Editing a minibinder against a Spirochaetota cupin

The starting design was an 89-residue minibinder that laid its third helix across a cupin from Spirochaetota and paired a short strand with one of the target's own strands.

Target sequence, possibly one domain of the protein: MARFFFGESEIEREILDAGALSRKIKAHGEKSMIVEVFFSKNAIGAFHSHPHEQLTYCLEGSFDFALGKESFRLGPGDSLLIPSGVGHGVLCLAEGRLLDMFSPPREDFLAPRG

Starting binder: RALRLDPAELSDDISWEELVDLFAAFFREVARRMGMSEEEADAKVERIVSGGDPEETRAFLKRILRRMAEVLEEAEDPDEAPPFYFEEI

The two are predicted to dock like this:
């Protein structure tokens, strides 16, 4: 029942849009979640908001990240804080990966996709 | 005729309705090259433009539009599928 170790070989990669967007739920517990999101060049993470506070860390690639009315260019090593309820979206400028951390966990990601 | 984006068309003067129409025109062309049906393309446009506060979405929409226009203009083959994809994450 309790899970402490989330081995890479045991993590399913979920295809979101024809292989251009996919994600791995890397870990989750009672209060937090780590998600790795894979982007092909020009893939778009749609503008939206959620009550979860999010930190986003760029592992690889280059991204135009919209936060409210502002935008930020994220490259490897850059981080962004997305406060609860703030609208955000992302355009992938060069193929890459983002690590998204949520508190509380995105329970909607844990439900089966219909 | 190839779609081209005049930078002045994305000035502060453009109305939301004009921006959405322009975005939809470019998105449909990208979608066509990707083999996406018109129905699927129109549904995605609706989701993109209704996903948040219009004033915040406006700025993001303009940046996507500029990128689509650049990719379409730079394509050597007018039927080459640019890799544009949309999903909520």
């Amino acid at each position: 029942m309790a899970r402490f170790f989330f081995g890479e070989s045991e993590i399913e990669r979920e295809i979101l849009d024809a292989g251009a967007l996919s994600r791995k739920i890397k870990a989750h517990g009672e209060k937090s979640m780590i998600v790795e999101v894979f982007f092909s060049k020009n893939a778009i993470g749609a503008f939206h908001s959620h009550p979860h506070e999010q930190l986003t860390y760029c592992l690889e690639g280059s991204f135009d990240f919209a936060l409210g009315k502002e935008s930020f260019r994220l490259g490897p090593g850059d981080s962004l804080l997305i406060p609860s309820g703030v609208g955000h979206g992302v355009l992938c400028l060069a193929e890459g990966r983002l690590l998204d951390m949520f508190s509380p966990p995105r329970e909607d990601f844990l439900a089966p996709r219909g | 005729r190839a779609l081209r984006l005049d930078p002045a068309e994305l000035s502060d003067d453009i109305s939301w309705e004009e921006l959405v129409d322009l975005f939809a025109a470019f998105f449909r062309e990208v979608a066509r090259r990707m083999g996406m049906s018109e129905e699927e393309a129109d549904a995605k446009v609706e989701r993109i433009v209704s996903g948040g506060d219009p004033e915040e979405t406006r700025a993001f929409l303009k940046r996507i539009l500029r990128r689509m226009a650049e990719v379409l203009e730079e394509a050597e083959d007018p039927d080459e599928a640019p890799p544009f994809y949309f999903e909520e994450i």

On the binder's helix, Phe60 rested in a largely nonpolar patch around target Ile44 and Phe47, and Arg63 formed a salt bridge with target Asp64. The binder's strand, Tyr85 to Glu87, made backbone hydrogen bonds to target Ile44 and Ala46.

None of these binders was made or assayed, so all structures and outcomes are computed. Each round edited the baseline, the best binder so far, and only improvements were carried forward.

Round 1 combined F60Y, R63E and F84M. Phe60 and Arg63 held the helix contacts just described, and loop residue Phe84 touched target Asn42 and Ile44. The predicted interface was worse than the baseline's. No reliable pose emerged. Glutamate may have been repelled by target Asp64, but the three edits could not be separated.

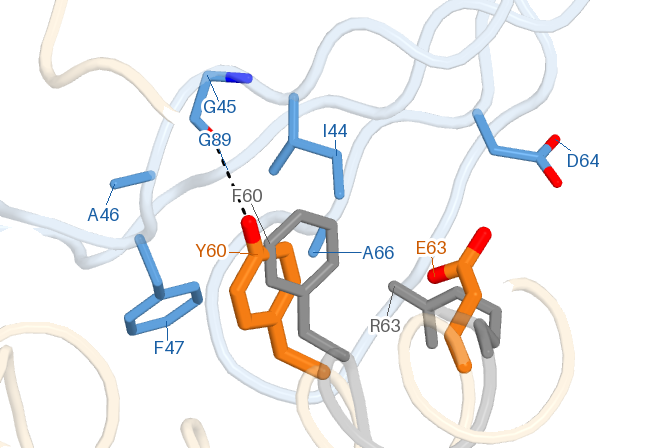
F60Y and R63E near target Phe47 and Asp64, with old side chains gray, new ones orange and target residues blue. Here and below, any dashes link polar atoms that lie close in one sampled model; a bond that most other predictions lack is treated as absent in the text.

Round 2 made Y85H and E87Y in the strand. Both old residues touched target Asp17, and Tyr85 also reached target Ala18 and Ala20. This variant was predicted to be on par with the baseline. His85 kept target Ala20, while Tyr87 met target Leu16 and Leu21. The backbone pairing survived, which may explain the tolerance.

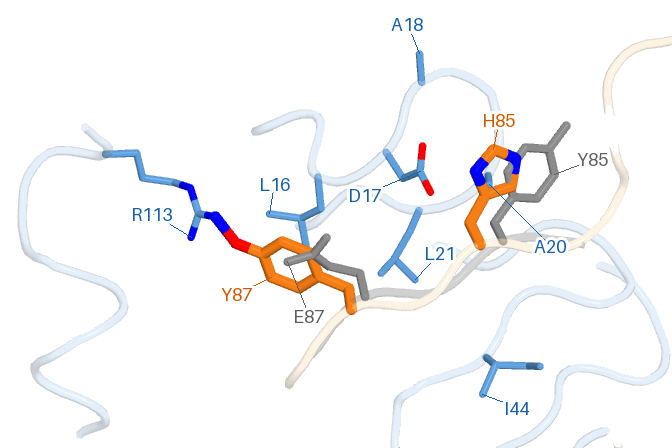
Y85H and E87Y beside target Leu16, Asp17, Ala20 and Leu21.

Round 3 paired F60S, at the nonpolar patch, with I89Y, where the terminal isoleucine lay against target Val37, Phe39 and Gly45. As modelled, the design ended up binding worse. Its placement was uncertain, though serine plausibly left empty much of the space the phenyl ring had filled.

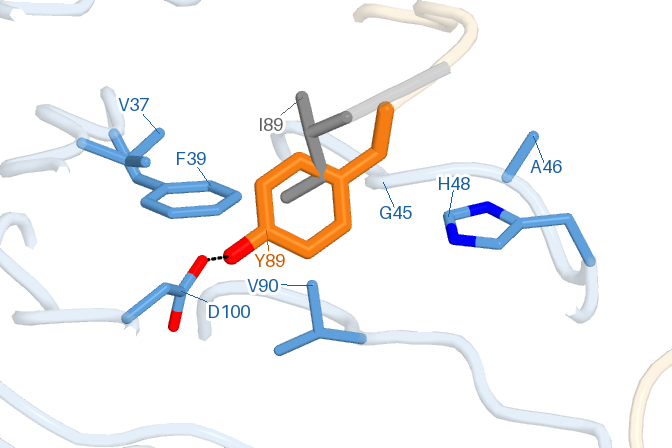
I89Y among target Val37, Phe39, Gly45 and His48.

Round 4 introduced E55D, T57V and E87A. On the helix, Glu55 grazed target Lys69 and Thr57 grazed target Phe47; on the strand, Glu87 lay against target Asp17. The edits pushed predicted binding upward, and all three entered the baseline. Val57 now packed against target Phe47, and Ala87 against target Leu16 and Leu21, with its backbone bonds intact. Added nonpolar contact and the removal of one acid from beside another may both have helped.

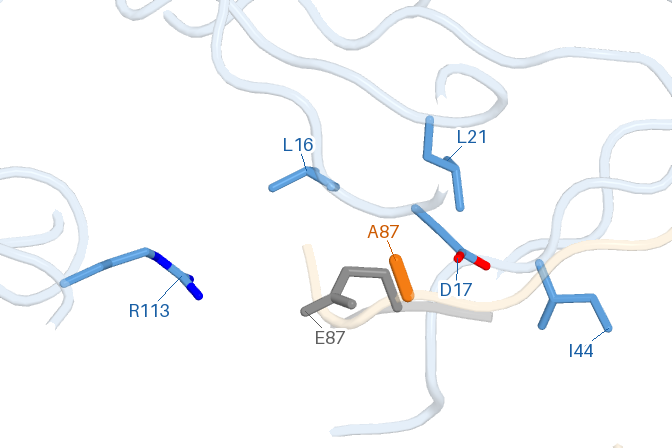
E87A near target Leu16, Asp17 and Leu21.

Round 5 tried V71I and I89V. Helix residue Val71 only brushed target Asn42, whereas Ile89 contacted target Leu16, Val37, Phe39 and Gly45. Relative to the baseline, predicted binding was about the same. Ile71 settled against target Asn42 while Val89 kept only faint contacts, so a gain may have offset a loss.

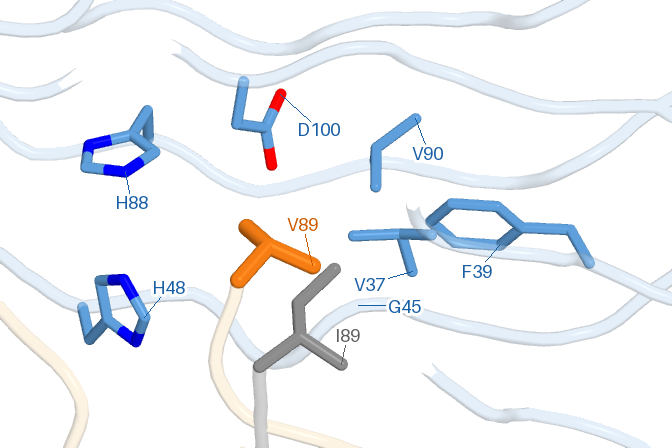
I89V near target Phe39, Gly45 and His48.

Round 6 made F60R, in the nonpolar patch, and E88Y, at a loop residue that scarcely reached target Leu16 and Ala46. After these edits, the design was expected to bind far more loosely. It could not be placed with confidence. The cost of burying arginine's charge among nonpolar groups is a likely reason, although E88Y was never tested separately.

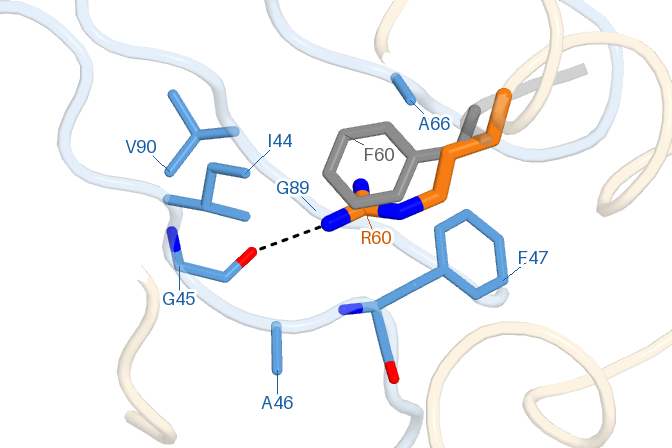
F60R among target Ile44, Phe47, Ala66 and Val90.

Round 7 brought P83K and F86W. Loop residue Pro83 made a backbone hydrogen bond to target Asn42; strand residue Phe86 made one to target Asp17 and covered target Ile44 and Ala46. The computed interface was about as good as the baseline's. Lys83 lost its bond, and Trp86 repeated the old contacts, so the larger ring apparently found nothing new.

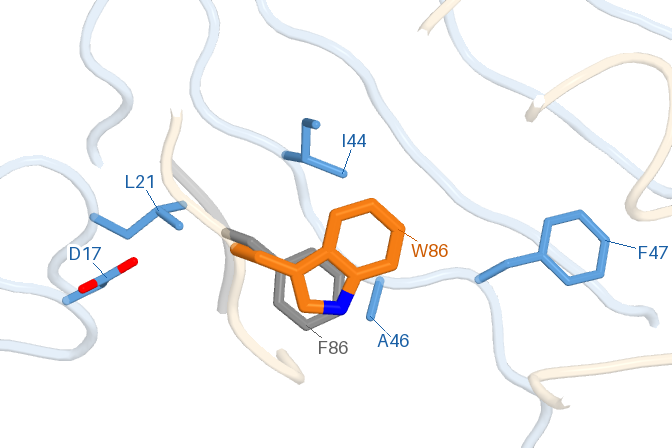
F86W beside target Asp17, Ile44 and Ala46.

Round 8 tested R63P and I89E. Arg63 paired with target Asp64, and Ile89 sat against nonpolar target residues including Val37 and Phe39. The variant was predicted to be a looser binder. Pro63 lost the salt bridge, Glu89 contacted only target His48, and a bridge from binder Lys44 to target Asp17 also went. Proline tends to disrupt helices and glutamate suits oily surfaces poorly, so either edit could have hurt.

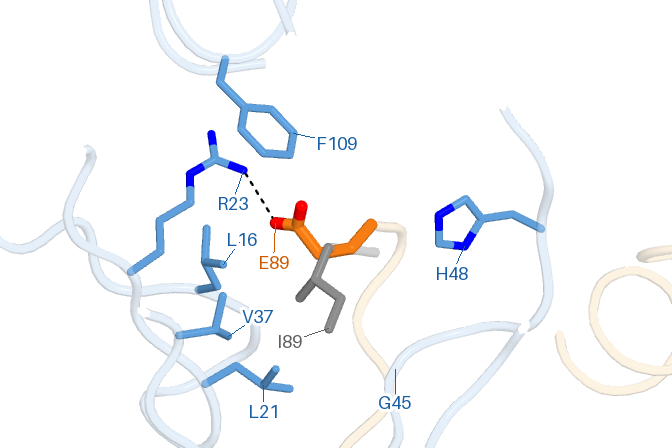
I89E near target Leu16, Val37 and His48.

Round 9 combined F86L, where Phe86 covered target Ile44 and Ala46, with I89W at that same terminal isoleucine. This pair left the design binding better in the prediction, and it became the baseline. Leu86 kept both packing partners. Trp89 spread across target Phe39, Gly45, Ala46, His48, Phe65 and His88 through Val90, and hydrogen-bonded to the backbone of target Ala46. Its broad indole ring probably filled this site more fully. Binder Arg47 and Arg63 also gained hydrogen bonds, so the credit may be shared.

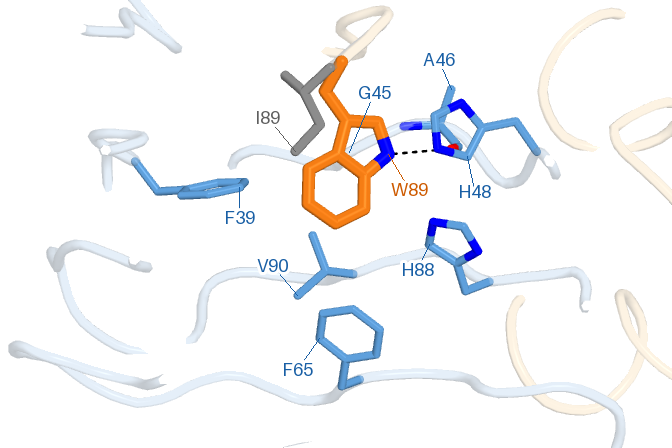
I89W among target Phe39, Ala46, His48, Phe65 and Val90.

Round 10 made G51W, F60Y and R67Y. Loop residue Gly51 skimmed target Phe47 and His48, Phe60 occupied its patch, and helix residue Arg67 bonded to target Asn42 and touched target Leu91. Together they moved predicted binding downward. Trp51 reached target Phe47, Tyr60 bonded to the target backbone at Gly45 and Val90, and Tyr67 added target Leu93. However, binder Arg47 and Arg63 lost their recently gained hydrogen bonds, which perhaps outweighed the new contacts.

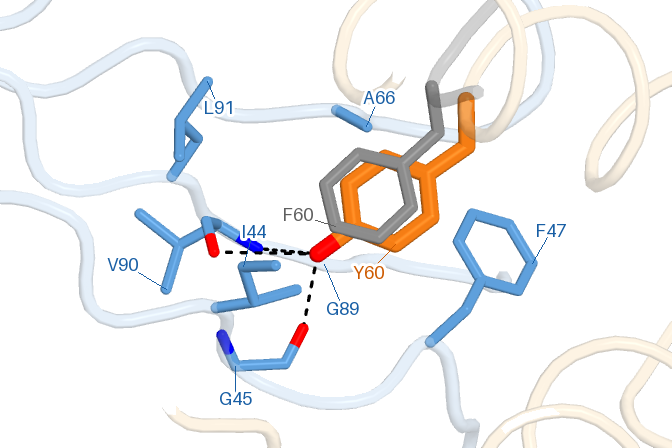
F60Y beside target Gly45, Phe47 and Val90.

Round 11 edited the second helix with K44R and R47Q. Lys44 formed a salt bridge with target Asp17, and Arg47 bonded to the backbone of target Phe47. Compared with the baseline, modelled binding was worse. Arg44 preserved the bridge, but Gln47 made no lasting contact, suggesting that arginine's reach mattered at position 47.

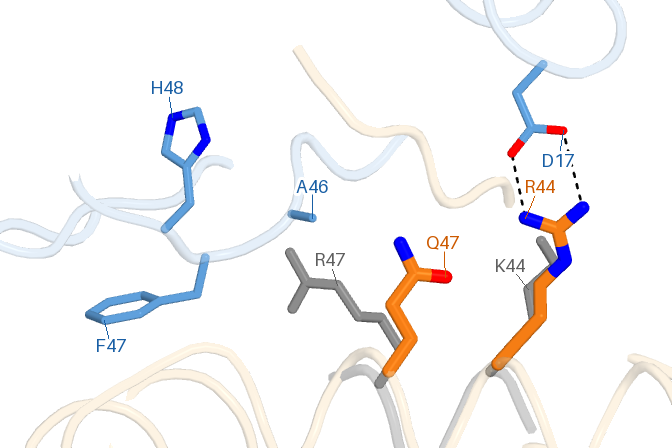
K44R and R47Q near target Asp17 and Phe47.

Round 12 paired I64T with Y85E. Helix residue Ile64 leaned on target Ile44, and Tyr85 on target Ala20. Afterward, predicted binding was far looser. Both contacts persisted, but Glu85 put a negative charge next to target Asp17, and Thr64 brought a polar group to a nonpolar contact. Either mismatch could have contributed.

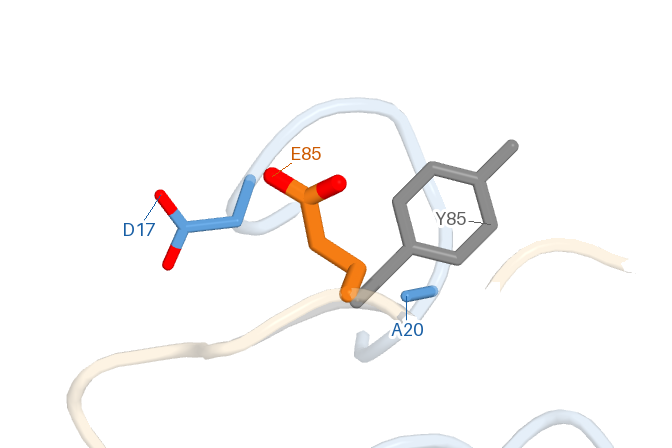
Y85E beside target Asp17 and Ala20.

Round 13 tried A59V and Y85H. Helix residue Ala59 hardly reached target Lys69, while Tyr85 touched target Ala20. The predicted interface improved on the baseline's, and both edits were kept. Val59 packed against target Lys69, His85 preserved the strand contacts, and binder Phe84 regained a contact with target Ile44 lost in round 9. Valine's added bulk may have helped, but neither edit was tested alone.

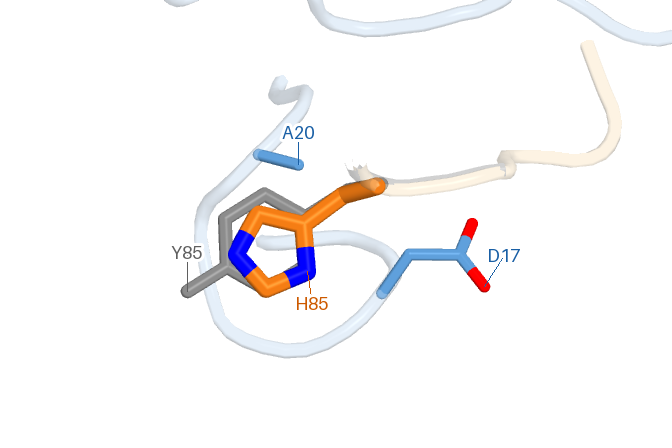
Y85H beside target Asp17 and Ala20.

Round 14 made P82A and F84Q in the loop before the strand. Pro82 brushed target Asn42, and Phe84 covered target Asn42 and Ile44. This variant was computed to be a far looser binder. Ala82 had no stable contact, Gln84 only grazed target Asn42, and binder Arg47 lost its hydrogen bond. Uncovering target Ile44 probably hurt, and removing proline may have loosened the loop.

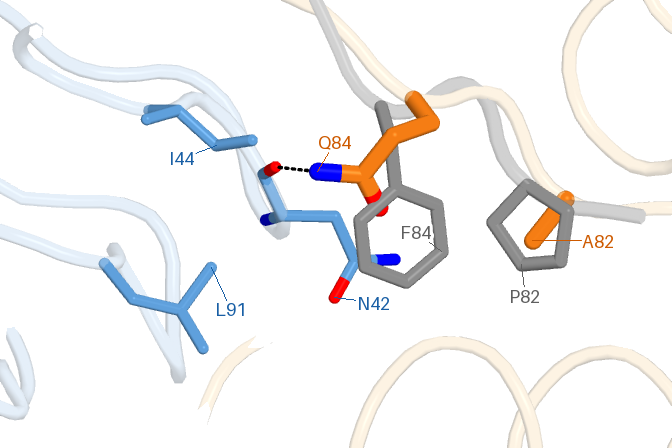
P82A and F84Q near target Asn42, Ile44 and Leu91.

Round 15 combined I64V and L86F. Both old residues touched target Ile44, and Leu86 also touched target Ala46. In the prediction, the design ended up binding far worse. The new residues kept the same partners, while binder Trp89 lost target His88 and binder Ala87 gained target Leu16. These small shifts did not explain so large a drop.

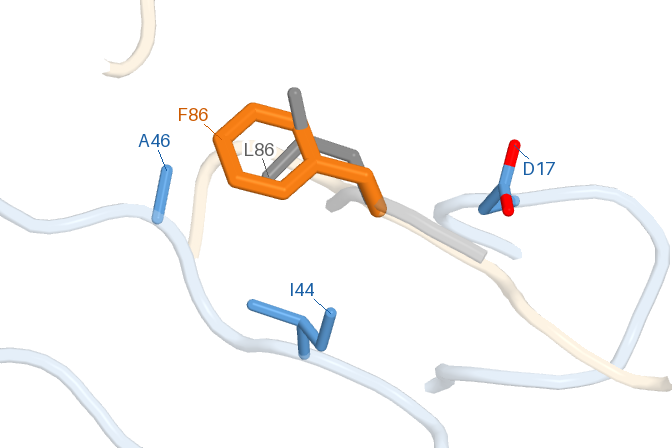
L86F beside target Asp17, Ile44 and Ala46.

Round 16 introduced R47V, F84M and E88Q. Arg47 bonded to target Phe47, Phe84 covered target Asn42 and Ile44, and Glu88 made only glancing contacts. The edits lowered predicted binding. Val47 could not supply the hydrogen bond and Met84 no longer reached target Ile44, two plausible causes.

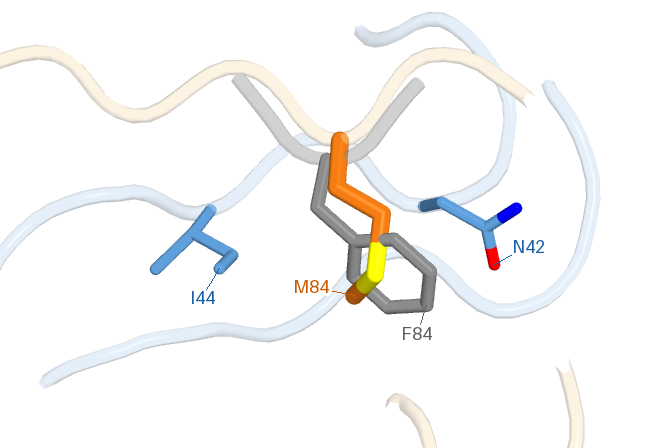
F84M beside target Asn42 and Ile44.

Round 17 tested R63L and V71D. Arg63 bridged to target Asp64 but also sat near the like charge of target Arg73, and Val71 brushed target Asn42. Against the baseline, expected binding was about equal. Leu63 packed against target Asp64, Ala66 and Ser71, and Asp71 hydrogen-bonded to target Asn42. These gains may have compensated for the lost salt bridge.

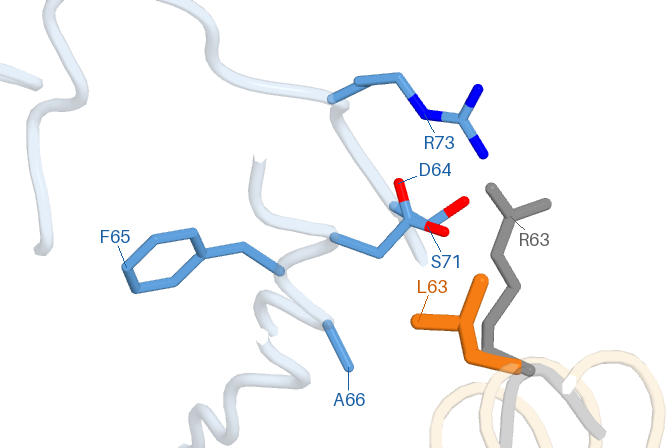
R63L near target Asp64, Ala66, Ser71 and Arg73.

Round 18 made R47M and R63K, replacing the arginines that engaged target Phe47 and Asp64. With these in place, the design was predicted to bind more loosely. Lys63 kept the salt bridge and bonded to target Ser71, whereas Met47 only rested on target Ala46. The missing bond to the target backbone was again a likely cost.

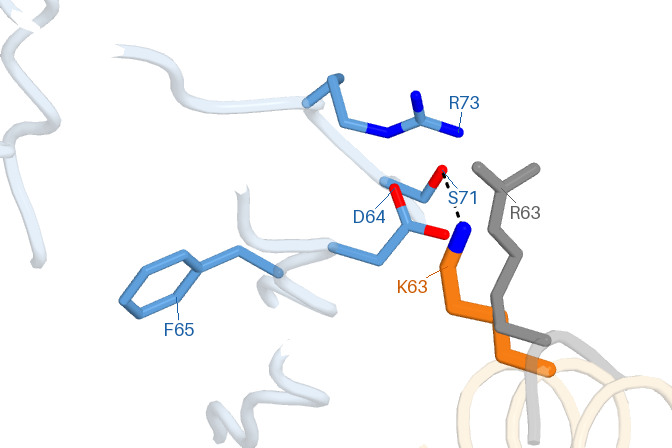
R63K near target Asp64, Ser71 and Arg73.

Round 19 combined R47A, F84Q and A87K. Arg47 bonded to target Phe47, Phe84 covered target Asn42 and Ile44, and Ala87 paired with the target strand. The modelled interface was worse than the baseline's. The binder shifted: Ala47 only skimmed target Phe47, Gln84 and Lys87 had no stable partners, and the strand's bonds to target Ile44 and Ala46 were lost. Several supports had probably been weakened at once.

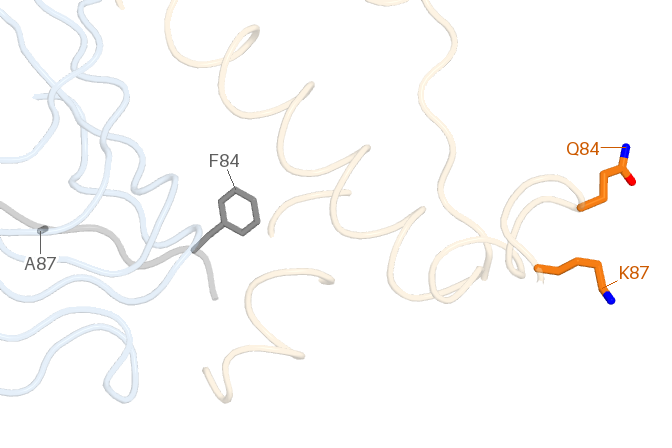
A87K and F84Q, with the old binder laid onto the new pose and no target residue close enough to draw.

The best design came from round 13 and was predicted to bind far better than the start, with a confidently modelled interface. It carried E55D, T57V, A59V, Y85H, F86L, E87A and I89W.

Final binder: RALRLDPAELSDDISWEELVDLFAAFFREVARRMGMSEEEADAKVERIVSGGDPDEVRVFLKRILRRMAEVLEEAEDPDEAPPFHLAEW

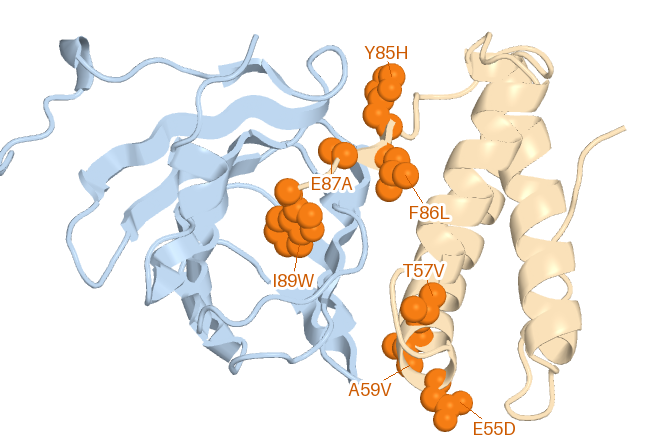
The whole final complex, with the target pale blue, the binder pale orange and side chains that differ from the start as orange spheres.

The predictions favored two aromatic anchors on the binder: Phe60 against target Ile44, Phe47 and Val90, and Trp89 among target Phe39, His48 and Phe65. They also favored a backbone-paired strand at binder positions 85 to 87, with binder Ile64, Phe84 and Leu86 giving nonpolar cover to target Ile44. Valines at binder positions 57 and 59 added packing, and arginine at 47 supplied a long hydrogen-bond donor to the target backbone. Binder position 63 appeared able to trade its salt bridge for leucine packing.

Because edits always came in groups, the cautions are inferences. Every variant that replaced binder Arg47, Phe60, Ile64 or Phe84 was predicted to bind worse, even when the replacement was chemically similar. The predictions also disfavored designs with glutamate at binder position 63 or 85, each near a target aspartate, or at the largely nonpolar site of position 89, and the design with proline in the contact helix.